Mutating a nanobody against a NifU N-terminal domain protein

The target is the NIF system FeS cluster assembly NifU N-terminal domain-containing protein from an Acidobacteriota bacterium.

Target sequence: MNQYSETFLDHYRRPRNLGDLVDSDAVAIVHNEICGDVLRVAIAVEPDTEAERRRIIAIRFKAYGCAATIAVASVISEMVVGTRVADIDRIDDDDVVAALDGLPAGRIHAVVLGRAALREAIAQLS

Starting nanobody, numbered sequentially along the chain: EVQLQASGGGFVQPGGSLRLSCAASGSTSLGDVVGWFRQAPGKEREFVSAIINDGIEYSYYADSVKGRFTISRDNSKNTVYLQMNSLRAEDTATYYCAPLGLNFDAEDDDYWGQGTQVTVSS

Modelled complex:
């Protein structure tokens, strides 16, 4: 763990929004076919007749994988609460890495997985 | 501490089948997630397949084995199975199973036990 920032270690050791979400609007499961990491994300959005205006009001995740997958899912969950679903792609890989005060290049797969889980959950909203 | 034992390996011709078993010893449960990994001589350990059972059931596979391997779990026997069909020479490896916790890291050697040898040769 010496290769990780204090911010990363905080998110790994005390992950935010870990667990299940009661009455979620969408649930997605994604996995990495090379390393076997898996991430499940559940979201709830505010009711709005305009789908693109809907904001994420709650998010929960479960992660089975490396420390980076847990820390990334934790920080993404904090970054997206209150964000409109139409605006989620404005948060890019570099924003996630910066929010963790750095991430080794060999761990970028965790960012890819975390963003994929979120996009998949949003795609399932009706 | 969960101790998992892989078994069922052997010699098989290309195109053949084997079923591997992963069982917990004693009164120990398998846990929510069990994964299969393999290591060929001179290569790094690689992911093969995993099964989740934590209020949902989800199975997933490495691309190299999709359509040929099937993972399943029998909770009454406290066992996970890997059914391997259409075996190829490149499937030759020692196969390992391990419990996957919420913080599992595939690069952490603490989770590996003994494996079972699968050899595919004519």
């Amino acid at each position: 763990m010496n290769q990780y920032s204090e911010t990363f270690l905080d998110h790994y050791r005390r992950p935010r929004n870990l667990g299940d979400l009661v009455d979620s609007d969408a649930v997605a499961i994604v996995h990495n076919e090379i390393c076997g990491d898996v991430l499940r994300v559940a979201i709830a959005v505010e009711p709005d007749t305009e789908a693109e205006r809907r904001r994420i009001i709650a998010i929960r995740f479960k992660a089975y994988g490396c420390a980076a997958t847990i820390a990334v899912a934790s920080v993404i969950s904090e970054m997206v609460v209150g964000t409109r679903v139409a605006d989620i792609d404005r948060i890019d890989d570099d924003d996630v890495v910066a929010a963790l005060d750095g991430l080794p290049a060999g761990r970028i797969h965790a960012v890819v997985l975390g963003r994929a889980a979120l996009r998949e959950a949003i795609a399932q909203l009706s | 501490e969960v101790q998992l034992q892989a078994s069922g390996g052997g010699f098989v011709q290309p195109g053949g089948s084997l079923r591997l078993s992963c069982a917990a010893s004693g009164s120990t449960s398998l846990g929510d997630v069990v994964g299969w990994f393999r290591q060929a001589p001179g290569k790094e350990r690689e992911f093969v397949s995993a099964i989740i059972n934590d209020g949902i059931e989800y199975s997933y596979y490495a691309d190299s084995v999709k359509g040929r391997f099937t993972i399943s779990r029998d909770n009454s026997k406290n066992t996970v199975y890997l059914q391997m069909n259409s075996l190829r020479a490149e499937d030759t490896a020692t196969y390992y199973c391990a419990p996957l916790g919420l913080n599992f890291d595939a690069e952490d050697d603490d989770y590996w036990g003994q494996g079972t040898q699968v050899t595919v040769s004519s």

Every structure and every change in binding here is computed, not measured.

Round 1 mutates the binder from I to F at position 52 in CDR2, and from L to P at 102 and A to Y at 106 in CDR3. Applied to the starting design, the set is predicted to favor binding. I52 rested against target V38, whereas the larger F52 ring reaches target I29, R40 and Y64. Y106 adds contact with target C35, and P102 only grazes the target, as L102 did. The hydrogen bond to target Y64 passes from binder D54 to binder D32. Broader aromatic contact may explain the gain, though no mutation is isolated. This variant becomes the running best.

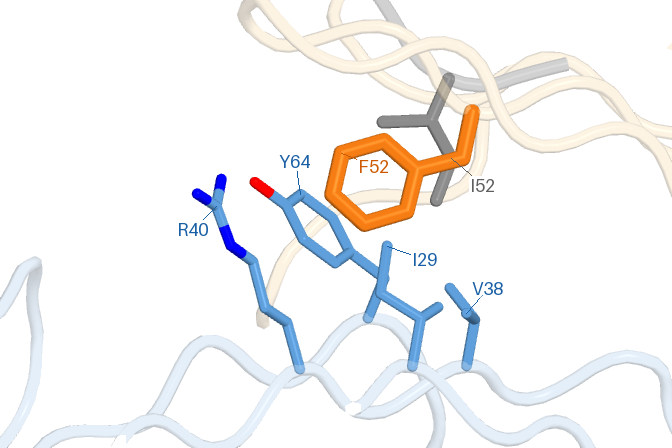
I to F at position 52 beside target I29, V38, R40 and Y64, with the old side chain gray, the new one orange and target residues blue. Dashes in these pictures mark polar contacts in a single prediction; some don't hold up in repeat predictions, and the text doesn't count them.

Round 2 changes I to T at position 56 in CDR2. Put simply, the mutation is predicted to make this binder stick to the target far less tightly. I56 only brushed target I29 and R40, and the variant cannot be placed on the target with confidence. So marginal a contact does not explain so large a drop. The running best stands.

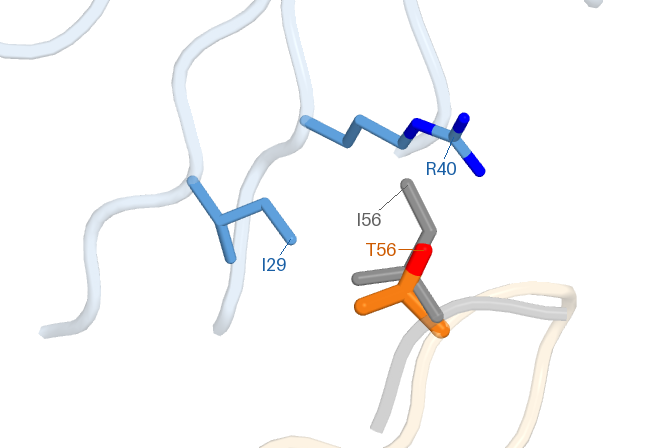
I to T at position 56, overlaid on the earlier pose, with target I29 and R40.

Round 3 combines F to D at position 52, I to Q at 56 and G to L at 101. Swapped into the running best, these changes severely impair predicted binding. No reliable docked structure emerges. D52 puts a small, charged group where a ring met target I29, R40 and Y64, and L101 adds bulk where glycine skimmed target Y64 and G65. Either could be costly, as could Q56, and all are dropped.

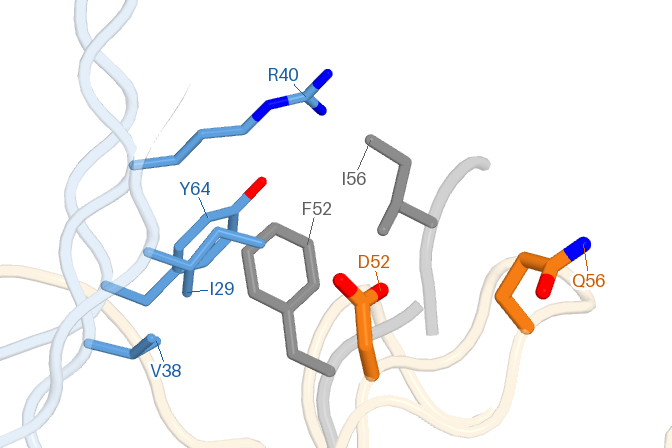
F to D at position 52 and I to Q at 56, overlaid on the earlier pose, with target I29, V38, R40 and Y64.

Round 4 pairs I to T at position 56 with E to D at 57. Applied to the running best, the pair strongly favors binding in the model. T56 hydrogen-bonds to target R40, which isoleucine's side chain cannot do, while binder F52 loses contact with R40 and binder D54 loses its salt bridge to target K62. Neither E57 nor D57 holds a steady contact. Since T56 alone fared badly, its value appears to depend on D57, perhaps through the shape of the loop. Both are carried forward.

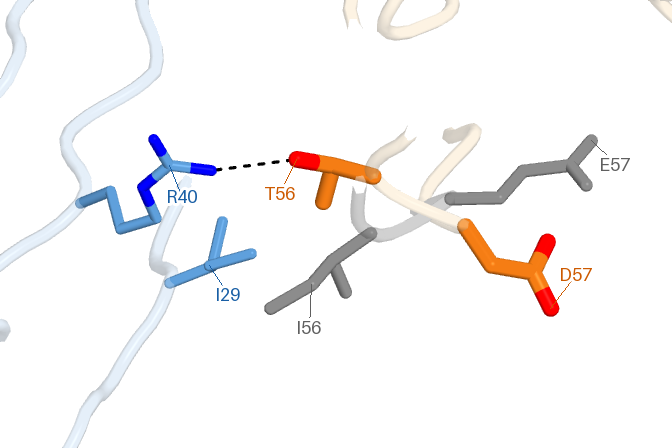
I to T at position 56 and E to D at 57, with target I29 and R40.

Round 5 changes D to P at position 109 in CDR3. In short, the binder is expected to hold the target much less tightly. D109 has no lasting contact with the target, and the variant's binding mode is uncertain, so contacts offer no explanation. Proline restricts the backbone and may distort the loop. D109 stays.

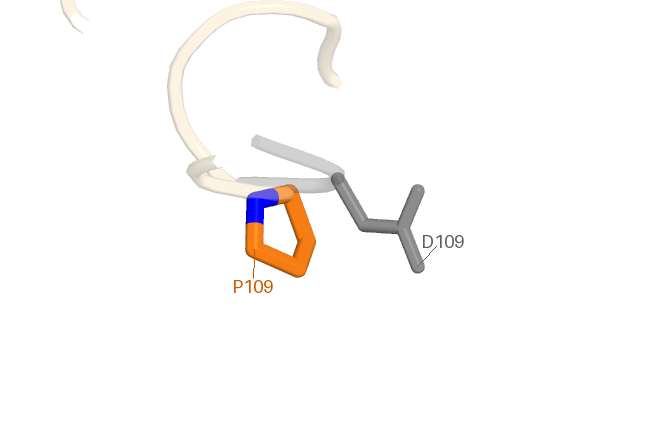
D to P at position 109, overlaid on the earlier pose, with no target residue close enough to draw.

Round 6 makes D to G at position 32 in CDR1 and Y to K at 58 in CDR2. Swapped into the running best, they sharply impair modelled binding. D32 lay against target Y64, and Y58 lay against target I29 while hydrogen-bonding to target H31. The variant finds no dependable placement. Glycine has no side chain and lysine lacks a flat ring, so either loss may matter. Neither is kept.

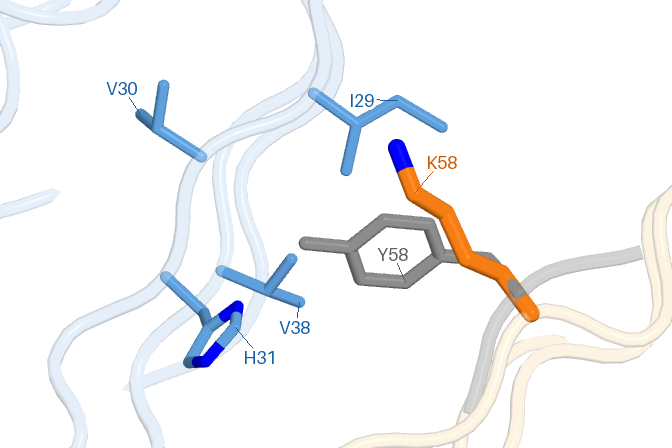
Y to K at position 58, overlaid on the earlier pose, with target I29, V30, H31 and V38.

Round 7 brings G to D at position 55, F to Y at 104 and E to D at 107. Applied to the running best, the combination is predicted to disfavor binding. Position 55 stays clear of the target. Y104 gives up the contact F104 had with target G65, and binder D107 lacks the salt bridge that E107 made to target R107, plausibly because aspartate is shorter. Binder P102 gains contact with target I70, but the bond from binder T56 to target R40 disappears. The lost polar contacts may account for the decline. The running best is unchanged.

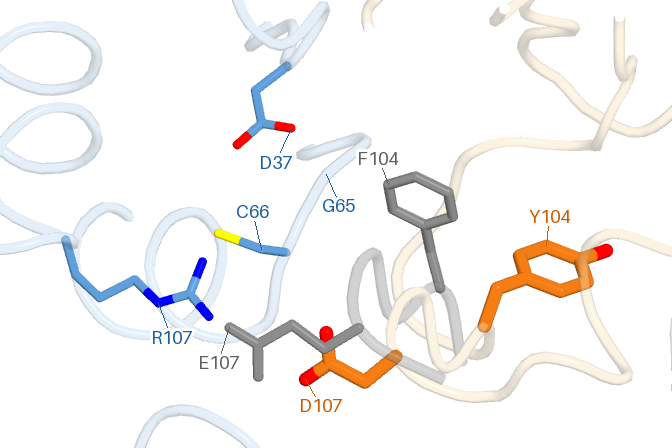
F to Y at position 104 and E to D at 107, with target D37, G65, C66 and R107.

Round 8 changes G to P at position 31 in CDR1. Put simply, the prediction is a binder that sticks far less tightly. G31 makes no steady contact, and the model cannot settle how the variant docks. Glycine allows backbone angles that proline forbids, so the mutation may displace neighboring D32 and V33 from the target. G31 stays.

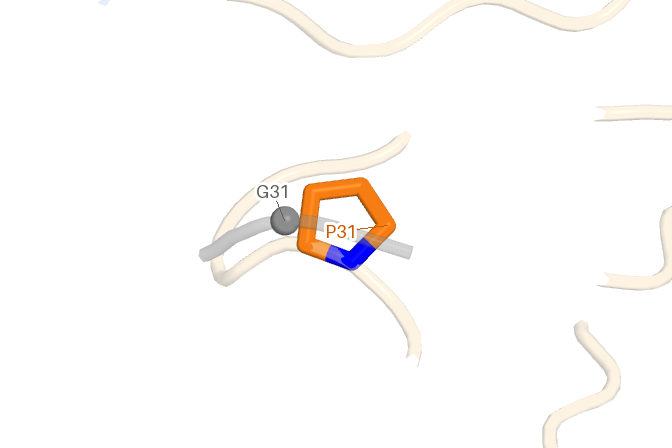
G to P at position 31, overlaid on the earlier pose, with no target residue close enough to draw.

Round 9 changes N to T at position 53 in CDR2. Swapped into the running best, the change boosts predicted binding. Neither residue steadily touches the target, so the contacts leave the gain unexplained. The branched threonine might steady the loop between binder F52 and D54. T53 joins the running best.

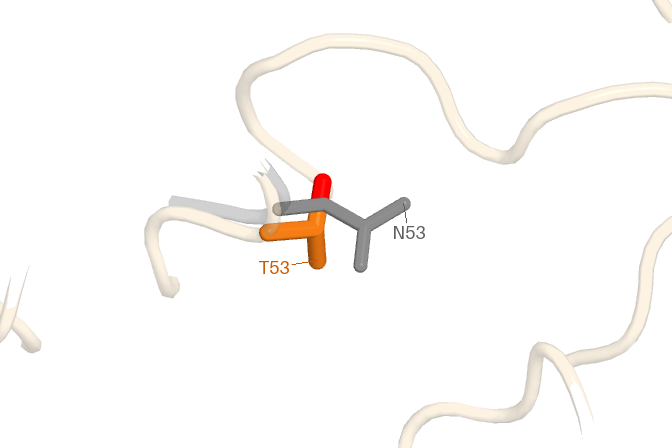
N to T at position 53, with no target residue close enough to draw.

Round 10 changes F to L at position 52. Applied to the running best, it disfavors binding in the calculation. F52 now spans target I29, V38 and Y64, while L52 reaches only V38, much like the original isoleucine. Binder Y58 also stops packing against target H31. Hydrophobicity alone seems insufficient here, and the breadth of the ring probably matters. F52 stays.

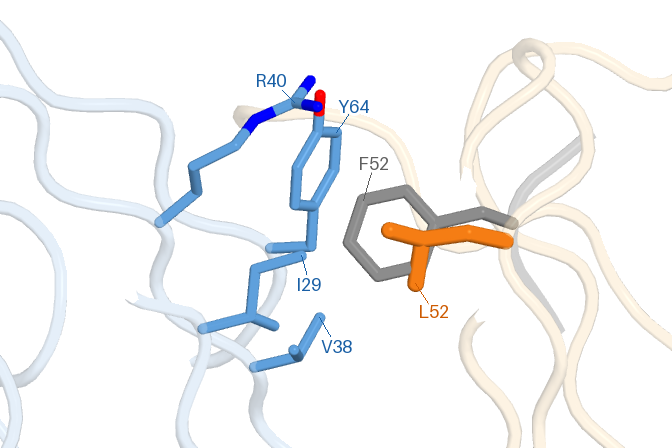
F to L at position 52, with target I29, V38, R40 and Y64.

Round 11 changes Y to S at position 58. In plain terms, the binder is predicted to grip the target far more weakly. Y58 rests against target I29 and H31 and hydrogen-bonds to H31, and without it the docking becomes unreliable. Serine keeps a hydroxyl but probably has neither the reach for that bond nor the surface for packing. Y58 stays.

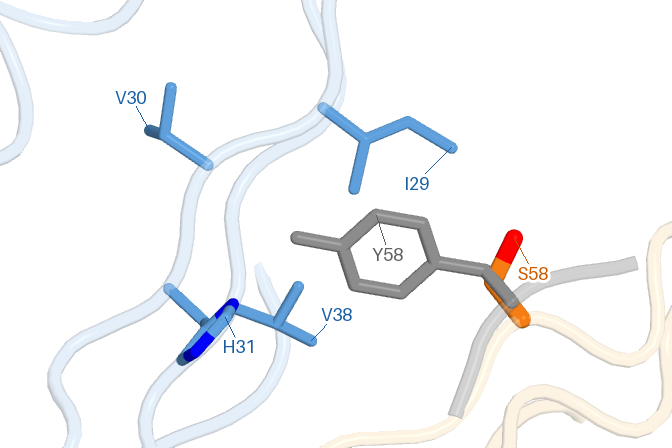
Y to S at position 58, overlaid on the earlier pose, with target I29, V30, H31 and V38.

Round 12 pairs T to D at position 56 with L to V at 100 in CDR3. Swapped into the running best, the pair greatly impairs computed binding. D56 loses the hydrogen bond to target R40 and forms no salt bridge in its place, despite the complementary charge. V100 still meets target Y64, as L100 did, while binder Y58 loses its packing against target H31. This points toward position 56 without isolating it. Both mutations are dropped.

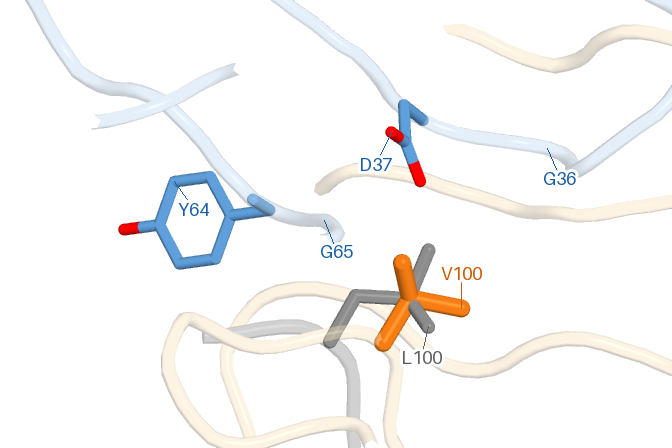
L to V at position 100, with target G36, D37, Y64 and G65.

Round 13 changes D to V at position 32. Applied to the running best, the mutation is roughly binding-neutral in the prediction. D32 both leans on target Y64 and hydrogen-bonds to it, whereas V32 keeps only the packing. The bond seems dispensable, or a more hydrophobic contact makes up for it. The running best keeps D32.

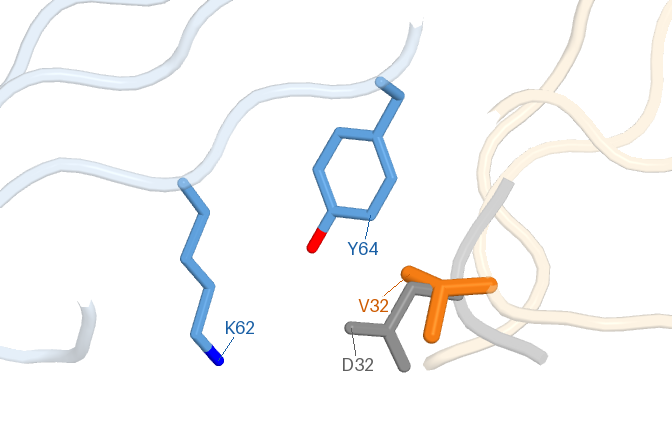
D to V at position 32, with target K62 and Y64.

Round 14 makes L to M at position 100 and F to Y at 104. Put simply, the binder is expected to stick to the target about as before. M100 preserves the hydrophobic contact with target Y64. F104 by now only skims target G65, so little is lost when Y104 makes no steady contact. This hints that Y104 was not the main cost in round 7, although the background differs. Neither is adopted.

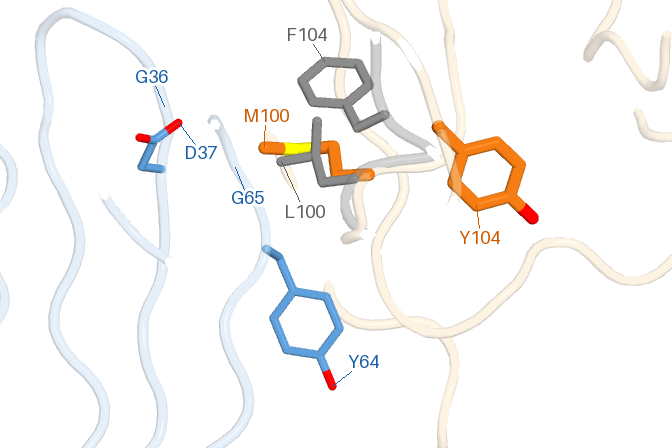
L to M at position 100 and F to Y at 104, with target G36, D37, Y64 and G65.

Round 15 pairs Y to L at position 58 with Y to K at 106. Swapped into the running best, the changes heavily impair predicted binding. Y58 hydrogen-bonded to target H31 and Y106 to target D37, and the variant has no trustworthy docked arrangement. Leucine offers neither ring nor hydroxyl, and lysine's potential attraction to D37 does not rescue the pair. The result fits the other replacements of Y58, though K106 may contribute. Both are dropped.

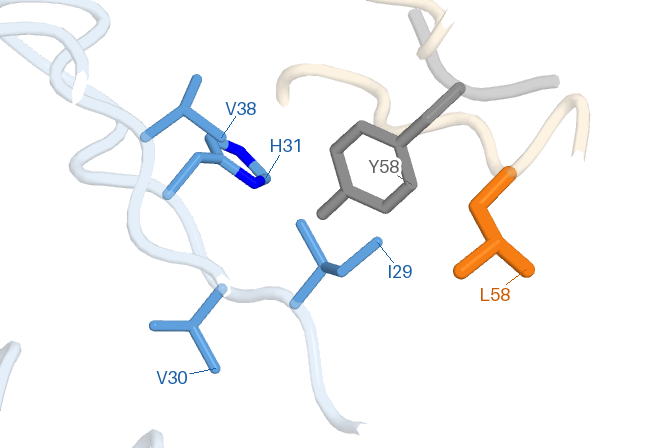
Y to L at position 58, overlaid on the earlier pose, with target I29, V30, H31 and V38.

The best design overall comes from round 9 and carries F52, T53, T56, D57, P102 and Y106. It is predicted to bind far better than the start, with a confidently modelled interface.

Final sequence: EVQLQASGGGFVQPGGSLRLSCAASGSTSLGDVVGWFRQAPGKEREFVSAIFTDGTDYSYYADSVKGRFTISRDNSKNTVYLQMNSLRAEDTATYYCAPLGPNFDYEDDDYWGQGTQVTVSS

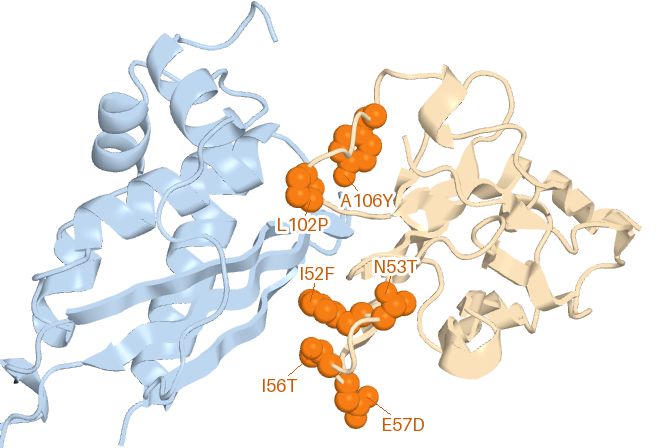
The whole final complex, with the target pale blue, the binder pale orange and side chains that differ from the start as orange spheres.

The predictions favor a binder that covers the target's strand residues I29, H31, V38 and Y64 with aromatic side chains. Binder F52 bridges I29, V38 and Y64, and binder Y58 supplies both a ring and a hydrogen bond at H31. Target Y64 also takes packing from binder positions 32, 33 and 100, with valine tolerated at 32 and methionine apparently tolerated at 100. In the framework, binder F47 meets target C35 and G36, and binder Y60 meets H31, G36 and V38, though neither was varied.

Among polar contacts, target R40 takes a salt bridge from binder D54 and a hydrogen bond from binder T56, which is favored alongside D57. Binder Y106 bonds to target D37, and binder K66 pairs with target E33. Threonine is preferred to asparagine at binder position 53 despite making no steady contact. The predictions argue against losing the rings at binder positions 52 and 58, using T56 beside E57, or placing proline at 31 or 109, and more tentatively against aspartate at 56.